# Reading the interface of a minibinder against PdtaR

The target is the putative transcriptional regulatory protein PdtaR from Novipirellula aureliae, and the binder is a helical miniprotein of 66 residues. Every structure here is a prediction, and each effect on binding is judged from a computed interface, with nothing measured.

Target sequence: MLPTTCSLRILIADDEQDIREYFERLLPRLGHHLIGQAADGVELLELVERDPPDLIITDVMMPRLDGIQAVEKIAKQYSVPIIMISSLDRPSALPNQFIIDYLVKPFGAAELDAAIKRSASPPHRE

Starting design: MTQEERDAIVFVELLREFKERVAAGEESFNDISFDVAQKSEERGSEEFAREMRKVLNVAYRAHKAQ

Predicted starting complex, target first:
């Protein structure tokens, strides 16, 4: 019998502290563990190397190293699904195969939860 | 009452709440925006929640441009 529980170890990256605090409150309510948070892409890379997660949720626009550049570097060494978040509209094509979803701010908990579930359950749906 | 009529009532209520909370200045704009997006999912149809998020996104971008 296959387990149905999917508690993920999640890293987040966003340069706004109140957004990071939002995830800190929300992710445990959805049954997941926030194992680290980064304010820019450089910090995100360091956290991934130190403690590789099950899922990355990252903002597109960050100082020093933006989220797309960070994802490109991560994808060279890790097969970790990525959810991008942004105030900008979803692009017509996602730039990296590991980016499995793109959420436009602001979003609700149900929209985030659905995206996280898609990252955790690839082979079959219903 | 039709679903369209219910959604219209929810829209007016949430927009008023959003504006009042922003004007009060006691919460971060991000917190208010995400909370109102959450309420749209709880109180309206799926279609309404998507449309409300578009409206909230316009306000979000305007705020960040300041």

The binder meets the target mainly through helices 2 and 3, which converge on the target loop from K105 to G108. Binder S33, F34, A37, L56 and Y60 surround target P106, with F34 also reaching target I19, Y22, K105 and F107.

Polar contacts flank this center. On one side, binder S28 and N30 hydrogen-bond to target D18, while binder D31 and K64 form salt bridges with target R25 and E16, respectively. On the other, binder Q38 and E41 hydrogen-bond to the backbone where target A109, A110 and E111 begin a helix, and binder R53 pairs with target E111. Binder N57 and R61 engage the target loop around S87.

Each trial makes one or more swaps in the baseline, the best design so far.

## Trial 1: Q38N

With Q38N, the modelled interaction gets stronger. In helix 2, the glutamine rests against target A109 and hydrogen-bonds to its backbone. Asparagine, one methylene shorter, keeps the bond without the packing, and binder R53 loses contact with target F107. The shorter amide may make that bond more comfortably, though the contacts show no obvious gain. N38 joins the baseline.

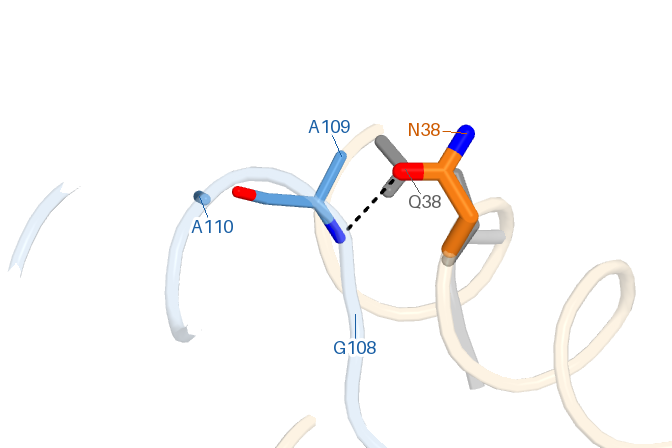
Q38N beside target G108, A109 and A110, with the old side chain gray, the new one orange and target residues blue. Each close-up shows one of several predicted models, with close polar atoms joined by dashes; the text follows the consensus of the predictions, so the two can differ.

## Trial 2: V36I

V36I leaves the modelled interaction about the same. This helix 2 position has no lasting contact with the target as valine or isoleucine, so the extra carbon adds nothing directly to the interface. The baseline keeps V36.

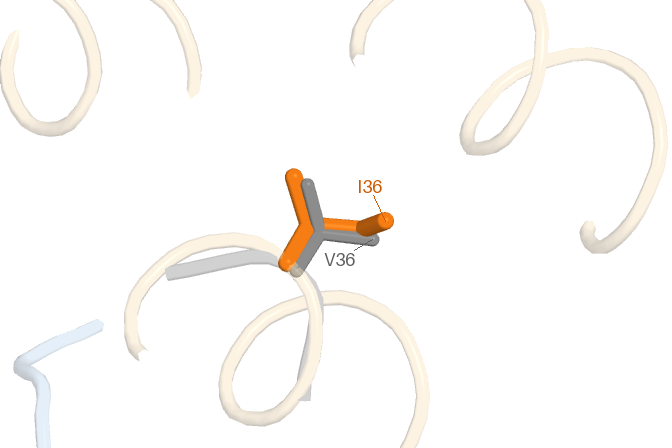
V36I, with no target residue near enough to draw.

## Trial 3: A8E + K19R + I32V

Together, A8E + K19R + I32V are expected to help. Binder positions 8 and 19 lie in helix 1 and position 32 in helix 2, and none holds a contact with the target before or after. An effect on the binder's own fold is possible, but no single swap can be credited. All three carry forward.

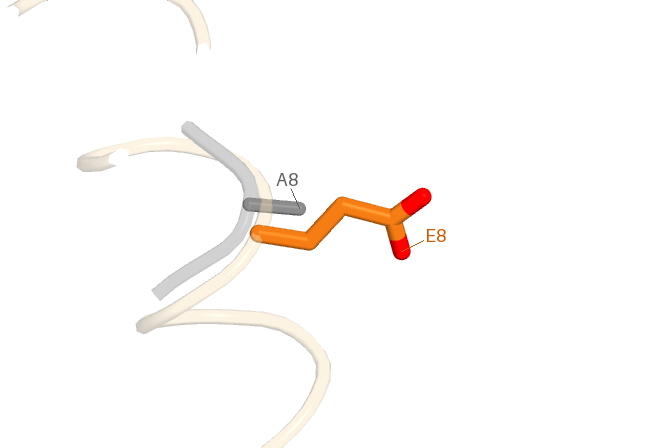
A8E, with no target residue within drawing range.

## Trial 4: T2S

T2S makes no appreciable difference to predicted binding. It removes a methyl group from the binder's N-terminal loop, where neither side chain engages the target. T2 stays.

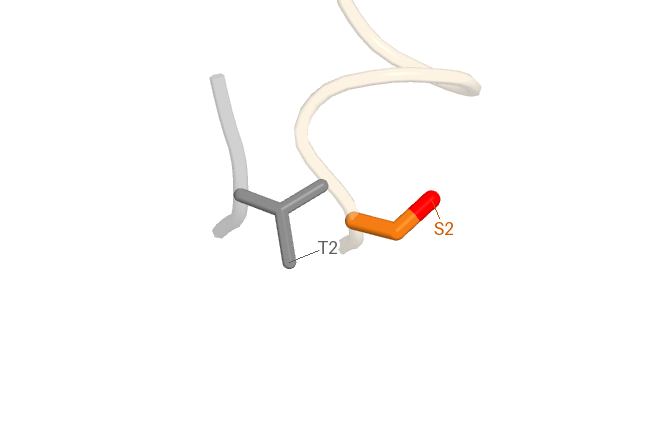
T2S, with no target residue close enough to show.

## Trial 5: D31E

For D31E, the prediction is essentially unchanged. In the current baseline, this helix 2 aspartate sits near the like charge of target D18. The longer glutamate lies near target E21 instead, apparently exchanging one acidic neighbor for another. The swap is not kept.

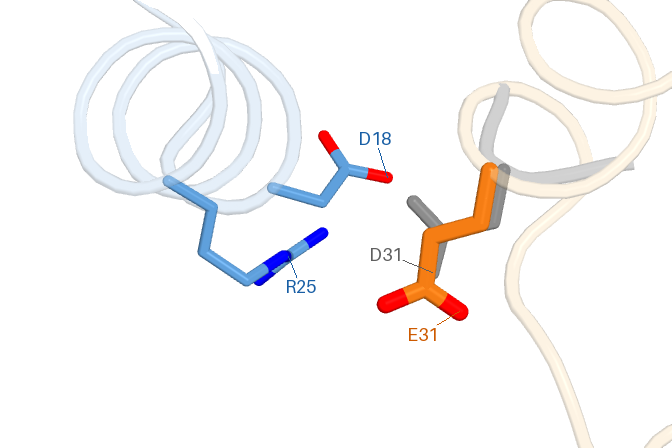
D31E with target D18 and R25.

## Trial 6: F34L

F34L is expected to hurt. From the middle of helix 2, the phenyl ring lies against target Y22, K105, P106 and F107. Leucine keeps the others but no longer reaches K105, and a new hydrogen bond from binder Y60 to target E16 does not make up the difference. A broad aromatic face probably fills this largely nonpolar patch better than a smaller, branched chain. F34 remains.

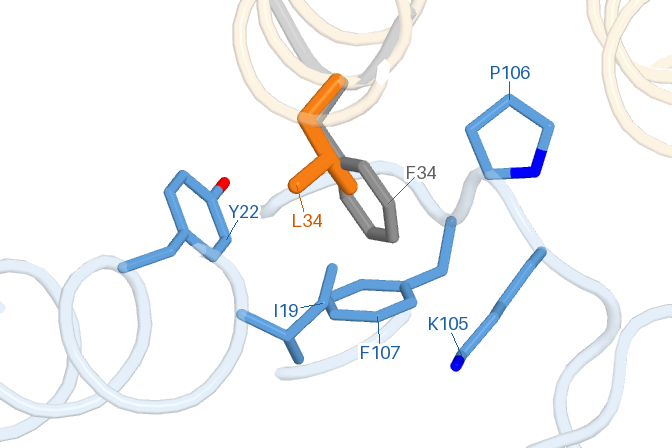
F34L among target I19, Y22, K105, P106 and F107.

## Trial 7: N57M

The modelled interaction holds roughly steady with N57M. The helix 3 asparagine hydrogen-bonds to the backbone of target S87 and K105 and touches target V104. Methionine retains only the V104 contact. Either those bonds contribute little overall, or the more hydrophobic side chain offsets their loss. The baseline retains N57.

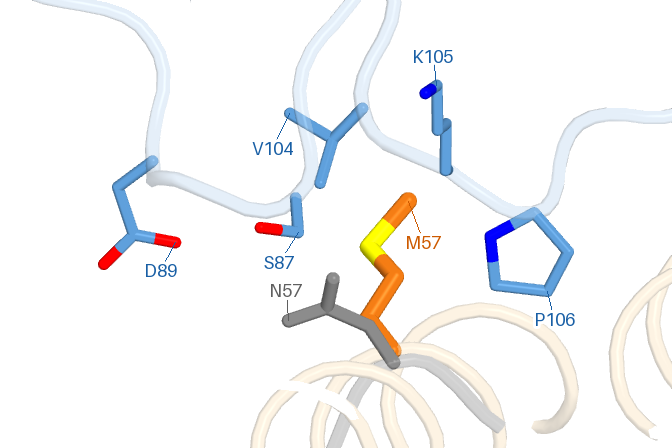
N57M near target S87, D89, V104, K105 and P106.

## Trial 8: E41V

E41V is expected to hurt badly, and the binder can no longer be placed reliably on the target. The helix 2 glutamate lies against target G108 and A110 and hydrogen-bonds to the backbone of target A109, A110 and E111. A helix's first turn exposes NH groups that suit a carboxylate, here despite the nearby charge of E111. Valine cannot cap them and may be too short to offer useful packing instead. E41 stays.

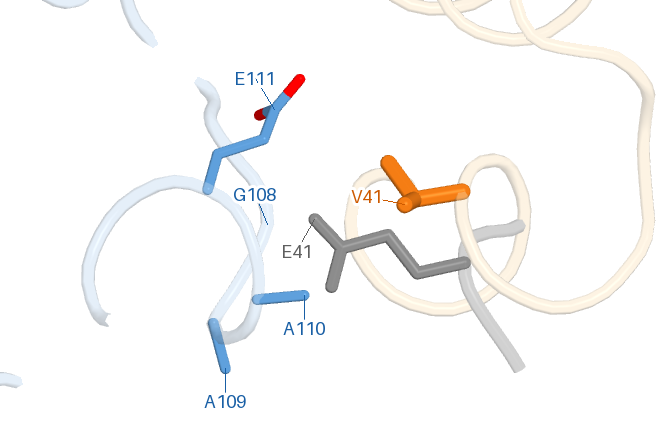
E41V beside target G108, A109, A110 and E111.

## Trial 9: D31E + A37I + E41I

The combination D31E + A37I + E41I leaves predicted binding about level. All three lie in helix 2. Binder I41 gives up the backbone bonds and leans on target E111, I37 adds target F107 to the alanine's P106 contact, and E31 just grazes target D18.

Elsewhere, binder N38 meets target G108, binder R53 hydrogen-bonds to the target P106 backbone, and binder Y60 bonds to target E16, while binder S33 and Y60 slip off P106. The cap is therefore replaceable in this setting, perhaps through added packing, though neither isoleucine is tested alone. None of the swaps is kept.

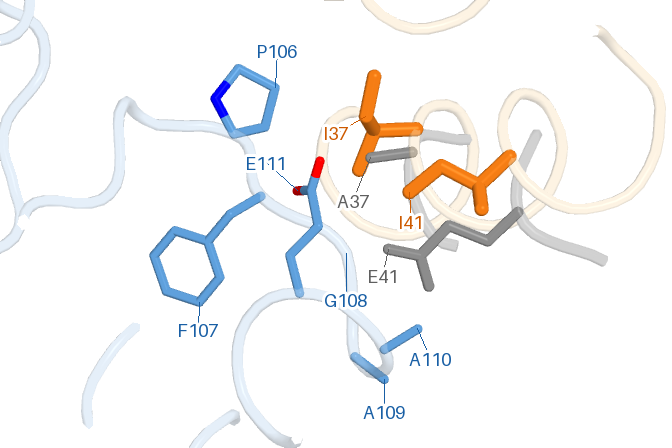
E41I and A37I along the target stretch from P106 to E111.

## Trial 10: F34E

With F34E, the modelled interaction gets much weaker, and no dependable bound arrangement emerges. The swap removes the ring that covers target Y22, K105, P106 and F107. Leucine at least keeps the site nonpolar, whereas glutamate would presumably both underfill it and bury a charge. The baseline keeps F34.

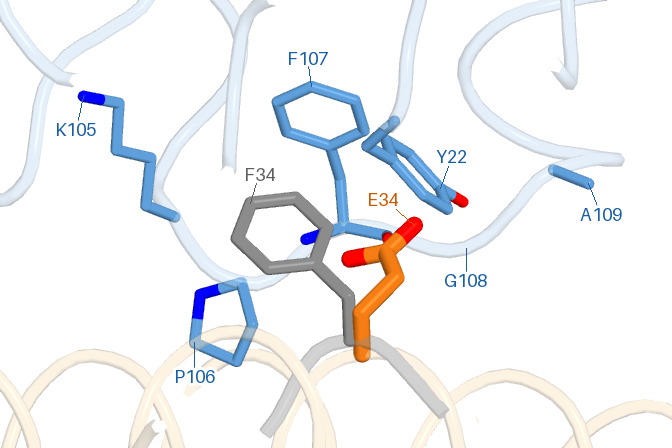
F34E laid onto the earlier design's pose, with target Y22 and K105 through A109.

## Trial 11: Q3E + V12E + V36I

Q3E + V12E + V36I make the modelled interaction stronger. Neither the new helix 1 glutamates nor the helix 2 isoleucine holds a target contact, and neither do the residues they replace. V36I alone was neutral on an earlier baseline, which hints at the glutamates or the combination, but the contacts supply no mechanism. All three enter the baseline.

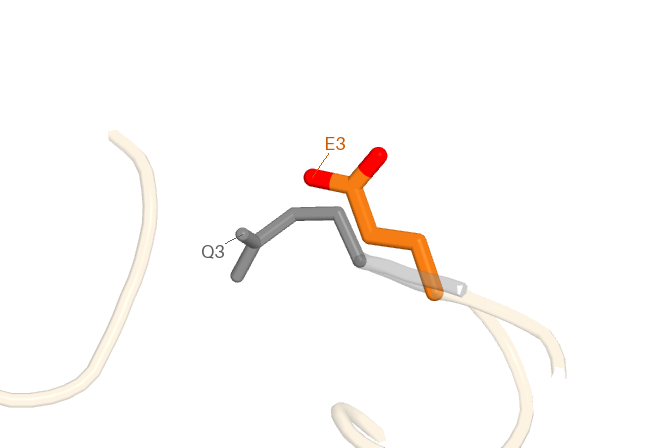
Q3E, with no target residue near enough to appear.

## Trial 12: V58I

Predicted binding weakens with V58I. This helix 3 position sits next to the interface residue N57 in the binder, yet neither valine nor isoleucine engages the target. The contacts leave the loss unexplained, and V58 stays.

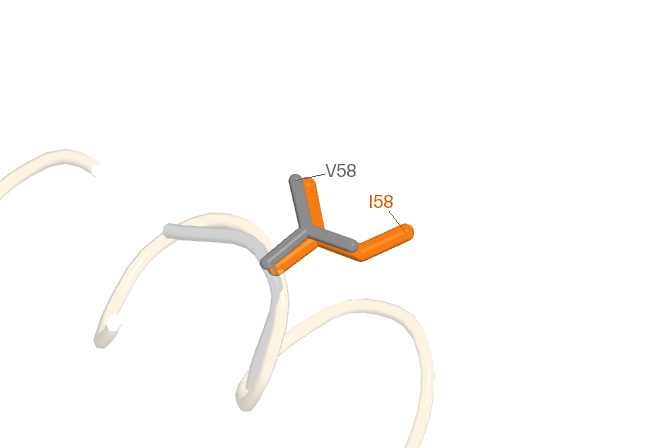
V58I, with no target residue in drawing range.

## Trial 13: S28N

S28N is expected to hurt. In the loop before helix 2, the serine hydrogen-bonds to target D18. Asparagine keeps a bond and also presses against that residue, so no contact is lost. The compact hydroxyl may simply fit the spacing or the binder's loop better. S28 is retained.

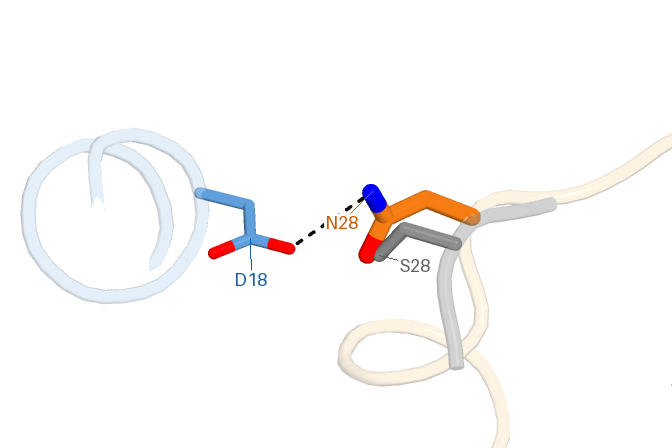
S28N next to target D18.

## Trial 14: M52F

The modelled interaction gets stronger with M52F. Neither side chain at this helix 3 position maintains a target contact, but binder A37 now touches target F107. The larger, stiffer ring may adjust how the binder's helices sit together, bringing helix 2 closer to the target loop. F52 carries forward.

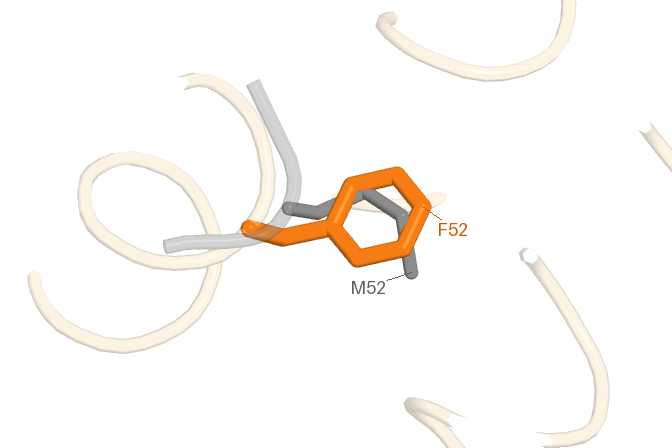
M52F, with no target residue close enough to draw.

## Trial 15: E41S + R53K + Y60H

E41S + R53K + Y60H together weaken the modelled interaction sharply. Binder S41 loses the glutamate's hold on the start of the target helix. In helix 3, K53 keeps the salt bridge to target E111 but sheds arginine's packing against target F107 and E111. Binder H60 touches only target K105, where tyrosine also covers S87 and P106.

Binder S33, N38 and N57 also lose contacts with target P106, Y22 and V104, respectively, and new ones from binder N30, N38 and R61 do not compensate. Each swap shrinks an interface side chain, so any could contribute. All are discarded.

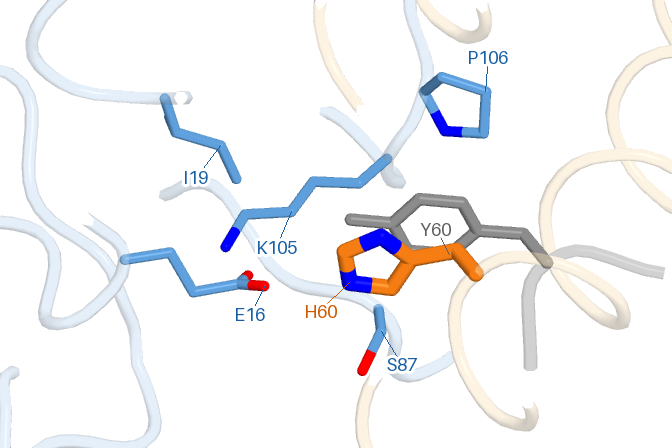
Y60H among target E16, I19, S87, K105 and P106.

## Trial 16: S33G

S33G is expected to hurt severely. The helix 2 serine sits against target P106, which glycine hardly reaches, and binder N38 loses its hydrogen bond to target Y22. Glycine probably leaves a gap at the center of the interface and may also loosen the helix that presents F34. S33 stays.

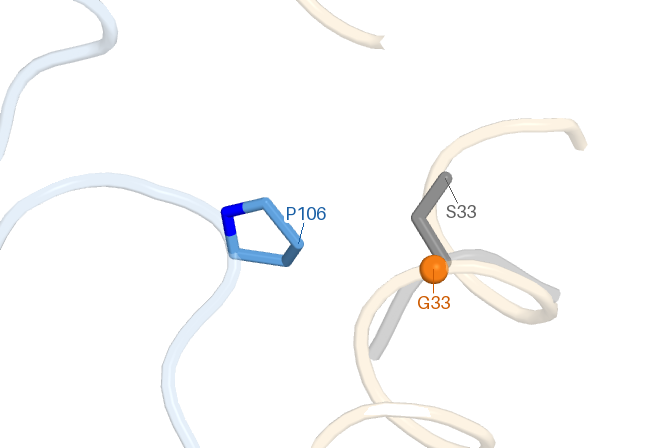
S33G beside target P106.

## Trial 17: Y60W + R61A + K64T

Under Y60W + R61A + K64T, predicted binding falls steeply and the binder's placement becomes uncertain. In the baseline, these helix 3 residues work side by side: Y60 covers target S87, K105 and P106, R61 touches target S87, and K64 pairs with target E16. Tryptophan may crowd the tyrosine's site, while alanine and threonine give up reach and positive charge. Their effects cannot be separated, and none is adopted.

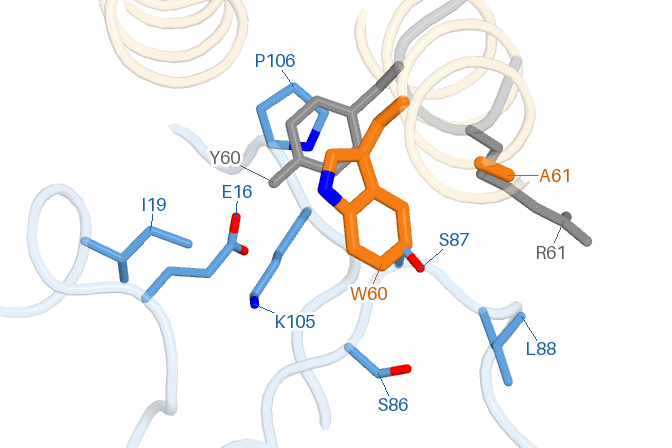
Y60W and R61A laid onto the earlier design's pose, near target E16, S87, K105 and P106.

## Trial 18: Y60E

Y60E makes the modelled interaction far weaker. Glutamate keeps the contact with target S87 but loses target K105 and P106. Binder R61 also leaves S87, and binder K64 ends up near the like charge of target K105. This isolated swap suggests that the tyrosine ring's coverage of the target loop matters, and that an acid is no substitute even with a lysine nearby. Y60 remains.

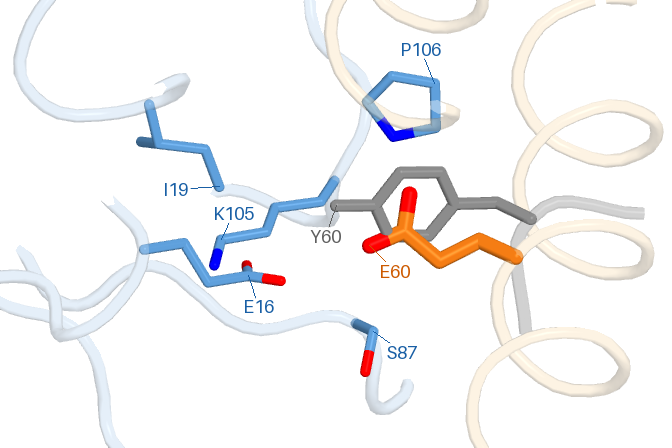
Y60E with target E16, I19, S87, K105 and P106.

## The best design and what the target favors

The best design comes from trial 14 and carries Q3E + A8E + V12E + K19R + I32V + V36I + Q38N + M52F.

Final design: MTEEERDEIVFEELLREFRERVAAGEESFNDVSFDIANKSEERGSEEFAREFRKVLNVAYRAHKAQ

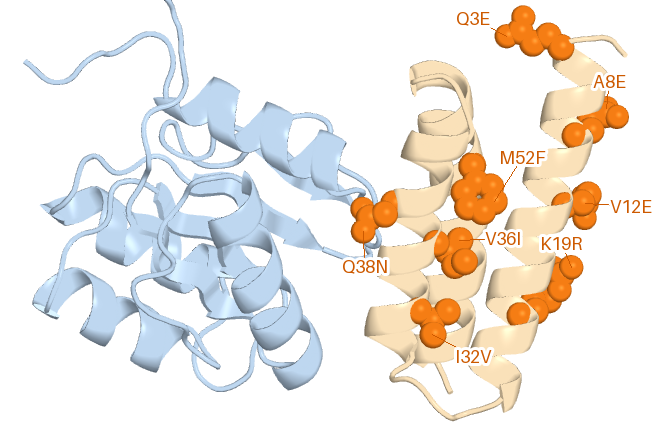
The final complex, with the target pale blue, the binder pale orange and side chains that differ from the start shown as orange spheres.

Its interface is confidently modelled, and its predicted binding is much stronger than the starting design's. Of the retained swaps, only Q38N contacts the target directly. The others presumably act through the binder's own structure.

The predictions favor close coverage of target P106 and its neighbors, with phenylalanine at binder position 34, tyrosine at 60 and serine at 33. At the start of the target's A109 helix, they favor asparagine at binder position 38 and a capping glutamate at 41, although isoleucine at 41 is tolerated alongside A37I + D31E. Serine at binder position 28 suits target D18. Binder R53 and K64 supply complementary charges to target E111 and E16, but neither is tested alone. Binder position 31 accepts either acid, and 57 accepts asparagine or methionine.

The predictions argue most strongly against an acid in place of either central aromatic residue, glycine at binder position 33, and a lone valine swap at 41. They also disfavor leucine at 34, asparagine at 28 and isoleucine at 58.